# Nanobody mutations against a phage gp6-like head-tail connector protein

Target, phage gp6-like head-tail connector protein: MKASELKAADLAGYLRIEPDDLDKTETVMLEAFLNAARNYAQNYTGQTIERLDPHEDVAIAVLCLAGDLYTNRDMYTQLKGTGNSVQNQTVRSILNMYCVNFVPGESELLGEEEG

Starting nanobody (VHH), numbered sequentially rather than by an antibody scheme: QVQLAETGGGLVQPGGARTLSCAASESISNYIITGWYRQAPGKPRELVAEIFGNGYTNYGDSLKGRFTISRDNAANTVNLQMNNLAPEDTALYYCNALVFSSVGLEMYWGQGTQVTVSS

Predicted starting complex, target first:
Amino acid sequence: MKASELKAADLAGYLRIEPDDLDKTETVMLEAFLNAARNYAQNYTGQTIERLDPHEDVAIAVLCLAGDLYTNRDMYTQLKGTGNSVQNQTVRSILNMYCVNFVPGESELLGEEEG
Amino acid sequence: QVQLAETGGGLVQPGGARTLSCAASESISNYIITGWYRQAPGKPRELVAEIFGNGYTNYGDSLKGRFTISRDNAANTVNLQMNNLAPEDTALYYCNALVFSSVGLEMYWGQGTQVTVSS
């Protein structure tokens, strides 16, 4: 299972949504959430999604993120304050393992100091 | 931290048009959903339009296709074109964004811009 190849049907299966309950609008929304989760994984790790494809746990992290978006969307749109957040520790634990390593002073593709 | 700033509000005559713009402090190409909501006095806040990261758009039922949302990645803005405005469109219009941040999934709101359609 490759993160780059996940489709709306895969996310629907993860969410236990019946195939007959998916219409065109729902399918497009699930695809948008998968794309957002892939983009997050790329930005977080500093790697392209294709470079992450050998790691099946990254595909699970992408499904988990996209599933959180789907399940909690209405709750988020009802929140009025800035900075309301839901953290997914499992997703971060997985993605941390695949972050691009930097040795300070060698190459600065991301350019950050240790924190 | 994402900051959203709405512009383009003001007074407009019935039948007129207006474009609202929402400027984001960070690249909007990374946003999951960006959208516009409105709230008239004494009424609940309602969806006007939203645009997903993949370009899919969704509109509130009360708008009857008169409004168009678009994203300008070069200007880093999300725009709402409003046509054939009527007094019932008078409201405070809010921009919002749903994003993944370093602390998780976050919702951000702008301060709002007033659109008033004179009767």
């Amino acid at each position: 299972m490759k993160a780059s190849e996940l489709k709306a049907a895969d996310l629907a299966g993860y969410l236990r949504i019946e195939p007959d309950d998916l219409d065109k609008t729902e399918t497009v929304m699930l695809e948008a959430f998968l794309n957002a989760a892939r983009n997050y994984a790329q930005n977080y790790t500093g790697q392209t999604i294709e470079r992450l494809d050998p790691h099946e746990d990254v595909a699970i992290a992408v499904l988990c993120l996209a599933g959180d978006l789907y399940t909690n969307r209405d709750m988020y749109t009802q929140l009025k304050g800035t900075g309301n957040s839901v953290q997914n520790q499992t997703v971060r634990s997985i993605l941390n393992m695949y972050c691009v390593n930097f040795v300070p002073g060698e190459s600065e593709l991301l350019g950050e100091e240790e924190g | 931290q994402v900051q959203l700033a709405e512009t383009g509000g003001g007074l407009v005559q019935p039948g007129g048009a207006r474009t609202l713009s929402c400027a984001a402090s960070e690249s909007i190409s990374n946003y999951i959903i960006t959208g516009w909501y409105r709230q008239a006095p004494g009424k609940p806040r309602e969806l006007v339009a939203e645009i997903f990261g993949n370009g899919y758009t969704n509109y509130g039922d009360s708008l009857k296709g008169r409004f168009t949302i678009s994203r300008d990645n070069a200007a880093n803005t999300v725009n709402l074109q409003m046509n054939n405005l009527a007094p019932e469109d008078t409201a405070l219009y809010y921009c919002n964004a749903l994003v993944f941040s370093s602390v998780g999934l976050e919702m951000y709101w702008g301060q709002g811009t007033q659109v008033t359609v004179s009767s």

All structures and effects on binding below were computed, not measured.

## F100→H + L105→V

Both mutations lay in the nanobody's CDR3. F100 packed on target Y40, L65 and L69, while L105 packed on target L69 and Y76 and made a backbone hydrogen bond with target V86.

Predicted affinity following the pair turned out lower, and the starting sequence remained the working design. No reliable pose emerged. A more polar ring and a shorter aliphatic side chain may both have covered this hydrophobic surface poorly, but their effects could not be separated.

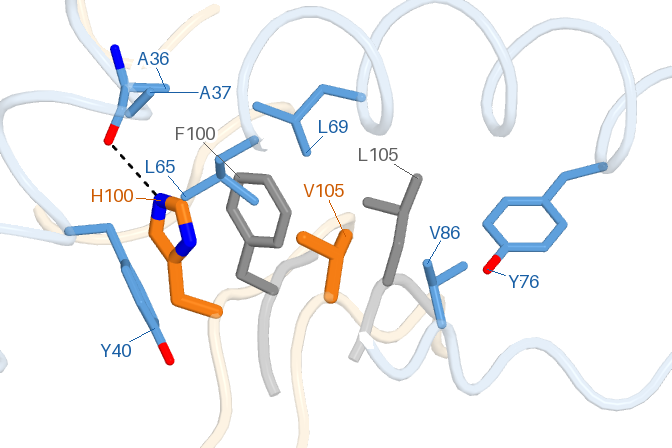
F100→H + L105→V near target Y40, L65, L69 and Y76, with old side chains gray, new ones orange and target residues blue. In every panel, a dashed line is a polar contact in that particular model; the description keeps to bonds found in a majority of the models.

## Y108→S

Y108, late in CDR3, rested against target T82.

Applied to this binder, the mutation was predicted to be neutral and was not kept. Serine made no lasting contact, and nanobody W109 lost its hydrogen bond to the backbone of target L79. These contacts apparently contributed little.

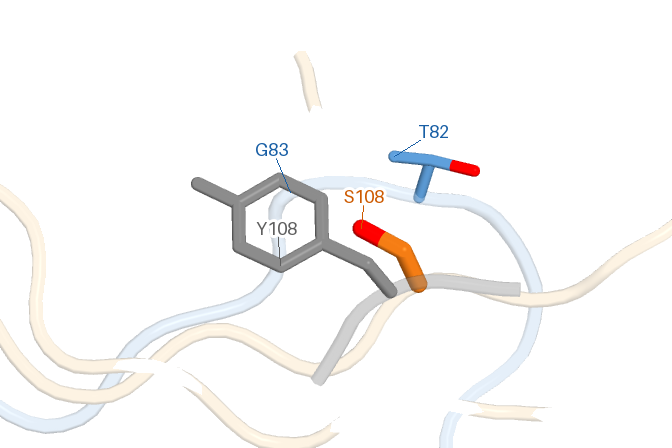
Y108→S beside target T82 and G83.

## G104→N + E106→Y

In CDR3, G104 grazed target V86 and Q87, and E106 packed on target N84 and S85.

Carrying both mutations, the modelled complex appeared less stable than the working design, so they were dropped. Its pose was uncertain. Larger side chains might have disturbed the neighbouring backbone pairing with the target, though neither was tested alone.

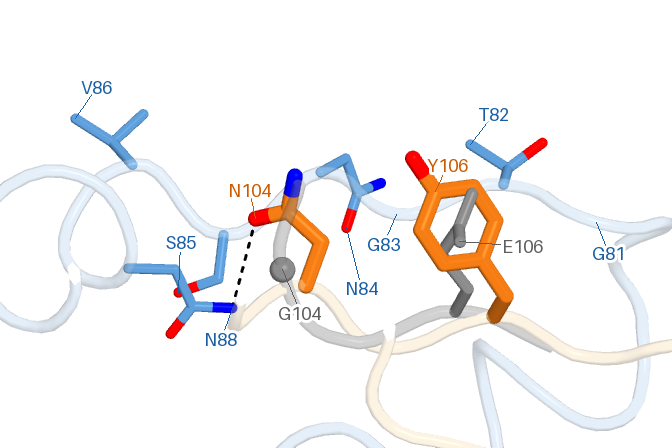
G104→N + E106→Y along target G81 to V86 and N88.

## F100→P

Here F100 alone was changed, taking its ring away from target Y40, L65 and L69.

Predicted affinity came out lower, and phenylalanine stayed. The candidate could not be placed with confidence. Proline has little reach and restricts the backbone, so lost hydrophobic packing, an altered loop, or both could have been responsible.

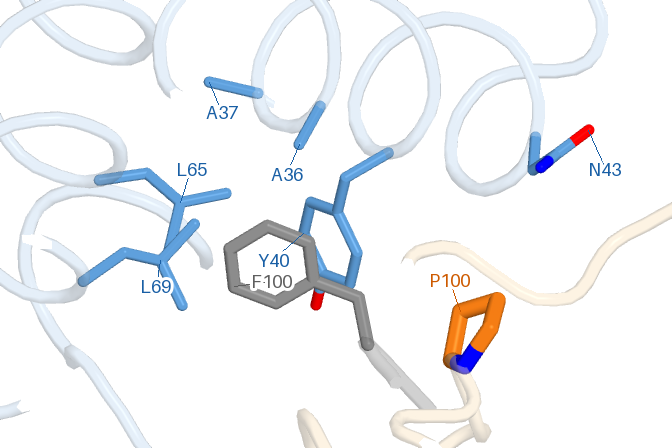
F100→P among target A36, A37, Y40, L65 and L69.

## F52→Y + L105→P

F52 in CDR2 lay on the target's helical residues M29, A32 and F33. L105 still touched target L69 and Y76 and paired with the backbone of target V86.

The combination was predicted to benefit binding and became the working design. Y52 and P105 retained the old packing partners, but the backbone hydrogen bond at 105 moved to target G83. Nanobody E106 lost contact with target S85, and nanobody M107 lost its backbone bond to target N84. Proline may have stiffened CDR3 in a favorable arrangement, although the gain could equally have come from tyrosine.

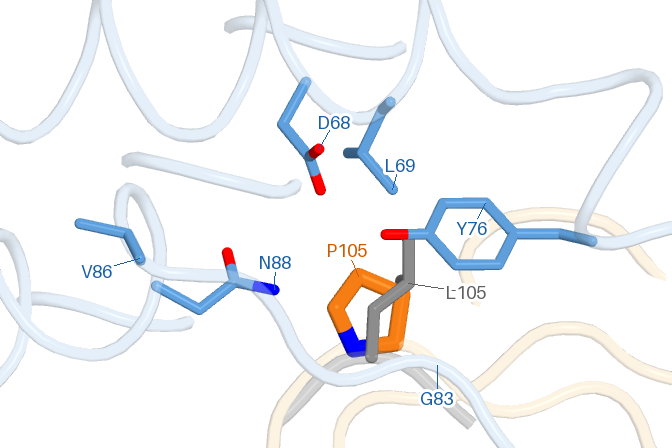
L105→P near target L69, Y76, G83 and V86.

## S102→D

S102, in the middle of CDR3, only brushed target R92.

With aspartate, the modelled complex appeared about as stable as the working design, which was retained. D102 formed a backbone hydrogen bond to target R92 but no salt bridge, while nanobody I33 lost its packing on target F33. The gain and loss may have offset each other.

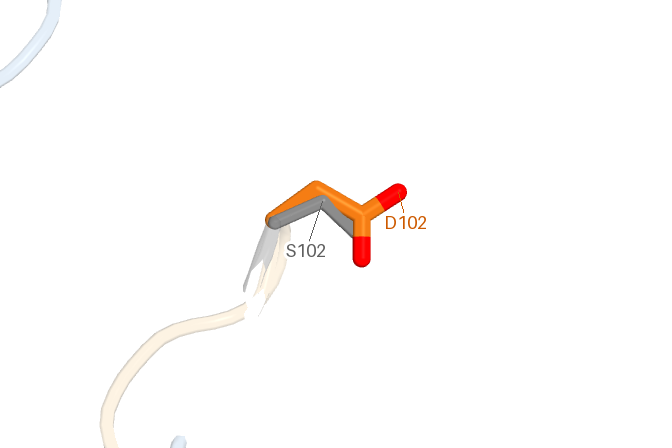
S102→D, with no target residue close enough to be drawn.

## S102→Q

The same serine, with its slight contact to target R92, was replaced by a longer, uncharged side chain.

Predicted affinity was essentially unchanged, and serine stayed. Q102 merely skimmed target Y40 and R92, suggesting that the added length found nothing useful to hold.

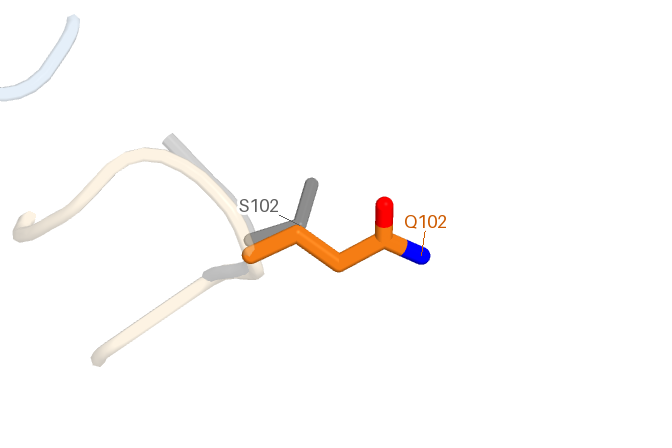
S102→Q, with no target residue near enough to show.

## Y56→R

Y56 in CDR2 packed on target T25 and V28.

Arginine was predicted to be detrimental to binding and was discarded. The model gave no dependable pose. A flexible, charged side chain probably suited this small, largely nonpolar helical patch less well than a flat ring.

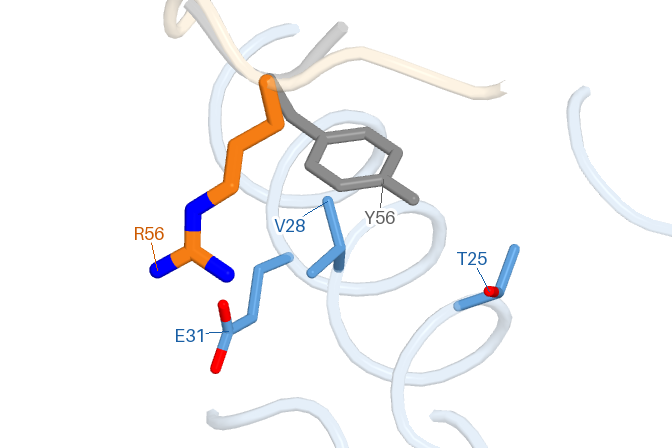
Y56→R near target T25, V28 and E31.

## F100→R + G104→L

In the working design, F100 now packed on target A36, Y40 and L65, and G104 lightly touched target G83, N88 and R92.

The modelled complex carrying this pair appeared far less stable, and both mutations were rejected. No convincing pose was found. Placing a charge in the hydrophobic site of F100 was a plausible cause, and leucine may have added crowding.

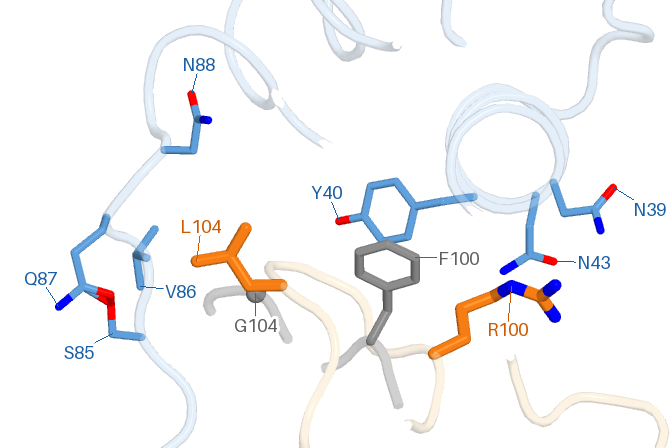
F100→R + G104→L near target Y40, N43, V86 and N88.

## G55→D + Y56→F + S102→R

In CDR2, G55 had no persistent target contact and Y56 lay on target T25 and V28. In CDR3, S102 grazed target R92.

Predicted affinity following the three mutations turned out higher, and this candidate became the working design. D55 stayed clear of the target, and F56 preserved the ring's packing without the hydroxyl. R102 made a backbone hydrogen bond to target Y40 and packed on target Y44, perhaps because its long side chain could lie against an aromatic face. That was the clearest new contact, but this candidate did not isolate its contribution.

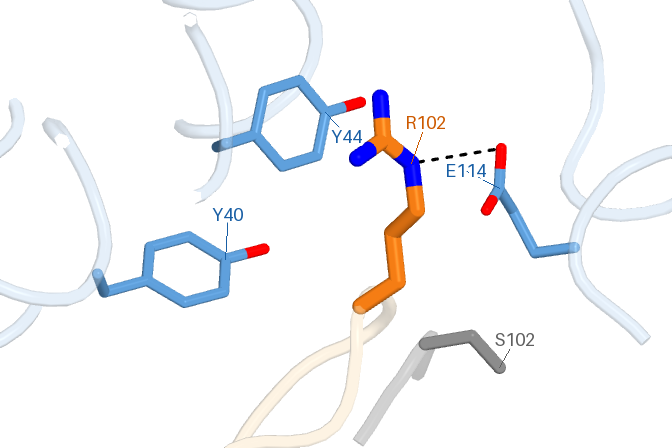
S102→R near target Y40, Y44 and E114.

## R102→D

This mutation reversed the charge at R102, which had engaged target Y40 and Y44.

Applied alone, it was predicted to harm binding, so arginine was retained. D102 traded those contacts for a backbone hydrogen bond to target R92. Nanobody V103 lost its own backbone bond to that arginine, and nanobody I33 came off target F33. The result suggested that R102 helped in this background, plausibly through the target tyrosines.

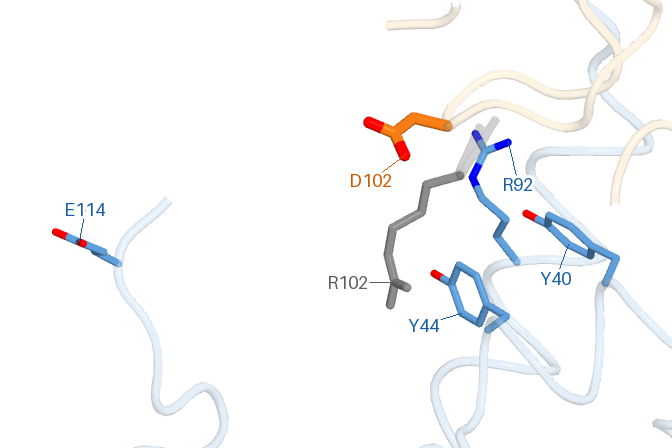
R102→D among target Y40, Y44, R92 and E114.

## N96→S + R102→D + G104→H

N96, at the base of CDR3, made no steady target contact. R102 still engaged target Y40 and Y44, and G104 lay at the fringe of target Y40 and N88.

Carrying all three, the modelled complex appeared more stable, and the candidate became the working design. S96 remained out of contact. D102 now formed a salt bridge as well as a backbone hydrogen bond with target R92, and H104 packed on target S85 and N88, hydrogen bonding to the latter.

Elsewhere in the nanobody, V103 gained packing and a backbone bond with target Y40, and N30 bonded to target N43. Contacts were lost between nanobody I33 and target F33, nanobody V103 and the target R92 it had hydrogen bonded, and nanobody M107 and target Y76. Since R102→D alone had been unfavorable, its companions probably reset the loop so that aspartate could pair with target R92 while V103 took over target Y40.

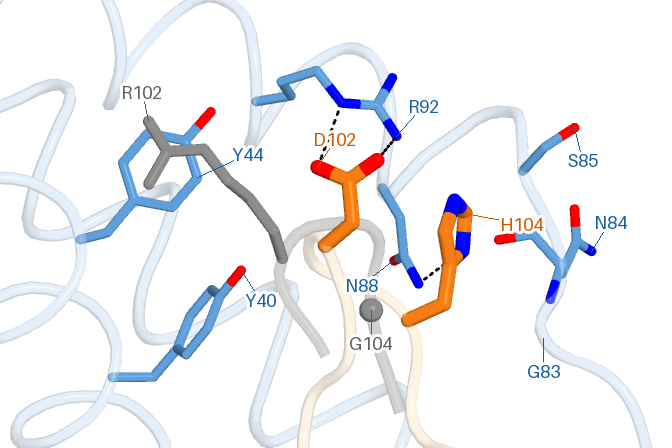
R102→D + G104→H near target Y40, S85, N88 and R92.

## F56→Y + V103→G + P105→L

F56 packed on target T25, V28 and M29. V103 packed on target Y40, N88, V91 and R92, with backbone bonds to the first two, and P105 lay on target L69 and Y76.

Predicted affinity turned out far lower, and nothing was carried forward. The pose was unresolved. Y56 and L105 had both been accommodated earlier, making the loss of the well-packed valine the leading suspect. Adding glycine while removing proline might also have loosened CDR3.

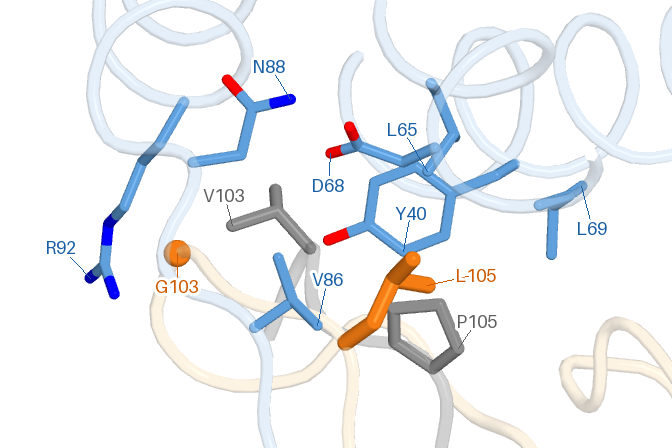
V103→G + P105→L near target Y40, L69, N88 and R92.

## E50→K + F100→T

E50 in CDR2 formed a salt bridge with target R73, and F100 packed on target A36, Y40, L65 and L69.

Together the mutations were predicted to be strongly detrimental and were discarded. No trustworthy pose was obtained. Lysine would be expected to repel target R73, and threonine to underfill the hydrophobic site, so either could have contributed.

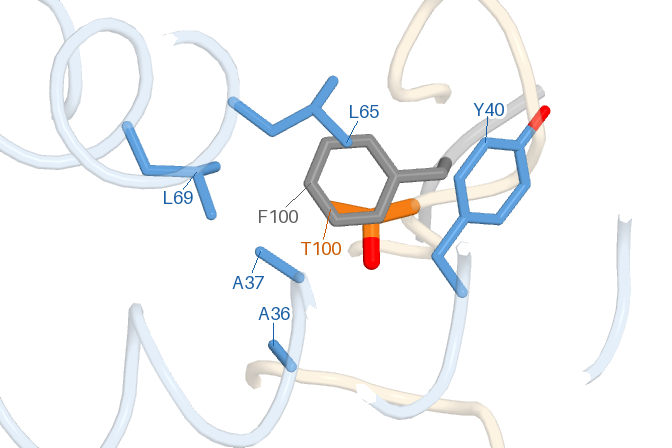
F100→T laid onto the earlier design's pose, near target A36, Y40, L65 and L69.

## H104→S

H104 packed on target S85 and N88 and hydrogen bonded to the latter.

With serine, the modelled complex appeared more stable, and this became the working design. S104 only grazed target G83 and N88, so the contacts did not explain the gain. A smaller residue may have let the loop settle more easily, even though histidine had arrived in a favorable combination.

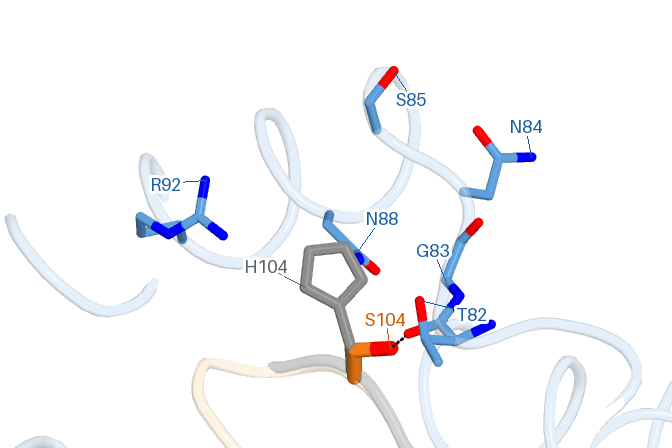
H104→S beside target G83, S85, N88 and R92.

## S29→T + N54→K + S104→Y

S29 in CDR1 brushed target N39. N54 in CDR2 packed on target A32 and hydrogen bonded to the backbone of target V28, while S104 lightly touched target G83 and N88.

Predicted affinity following these mutations came out lower, and the working design stood. T29 behaved like serine, Y104 packed on target G83 and N88, and K54 lost steady contact. Nanobody Y52 lost its packing on target A32 and its hydrogen bond to target R73, and nanobody D102 lost its backbone bond to target R92. Disruption of CDR2 by lysine and crowding by tyrosine were both plausible.

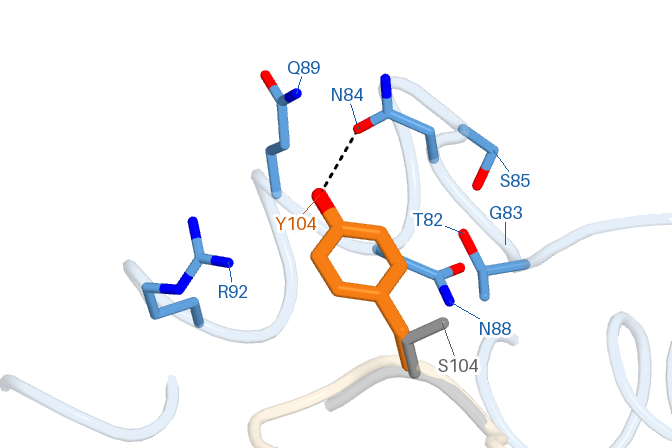
S104→Y near target G83, S85, N88 and R92.

## The final design

The best design overall was the candidate that introduced H104→S: QVQLAETGGGLVQPGGARTLSCAASESISNYIITGWYRQAPGKPRELVAEIYGNDFTNYGDSLKGRFTISRDNAANTVNLQMNNLAPEDTALYYCSALVFSDVSPEMYWGQGTQVTVSS

Relative to the start, it carried F52→Y + G55→D + Y56→F + N96→S + S102→D + G104→S + L105→P. It was predicted to bind far better, with moderate confidence in the modelled interface.

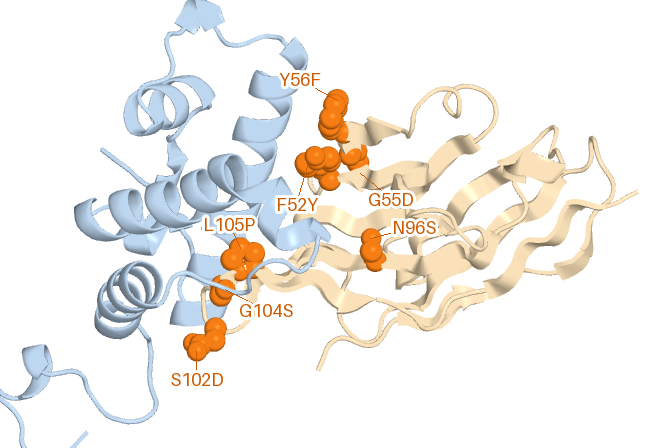
The whole final complex, with the target pale blue, the nanobody pale orange and side chains that differ from the start as orange spheres.

## What this target wants from a binder

The predictions favored hydrophobic coverage of the target's helices. Nanobody F100 lay on target A36, A37, Y40, L65 and L69, and every candidate replacing it fared worse, although only proline was tested alone. Nanobody V103 covered target Y40, Y44, N88, V91 and R92, while nanobody I32, L98 and P105 extended the packing around target L69 and Y76. Aromatic rings at nanobody positions 52 and 56 suited the target helix from T25 to F33.

Polar partners bordered this surface. Nanobody E50 and Y52 engaged target R73, and nanobody N54 bonded to the backbone of target V28. Nanobody position 102 depended on its neighbours, with aspartate belonging to a favorable candidate only when it formed a salt bridge to target R92. At nanobody position 104, serine was preferred to histidine despite touching less, and the ring at 108 appeared dispensable.

The predictions argued against arginine at nanobody position 56 and against replacing F100. On the weaker evidence of combined mutations, they also discouraged removing the V103 side chain or placing lysine at nanobody positions 50 and 54.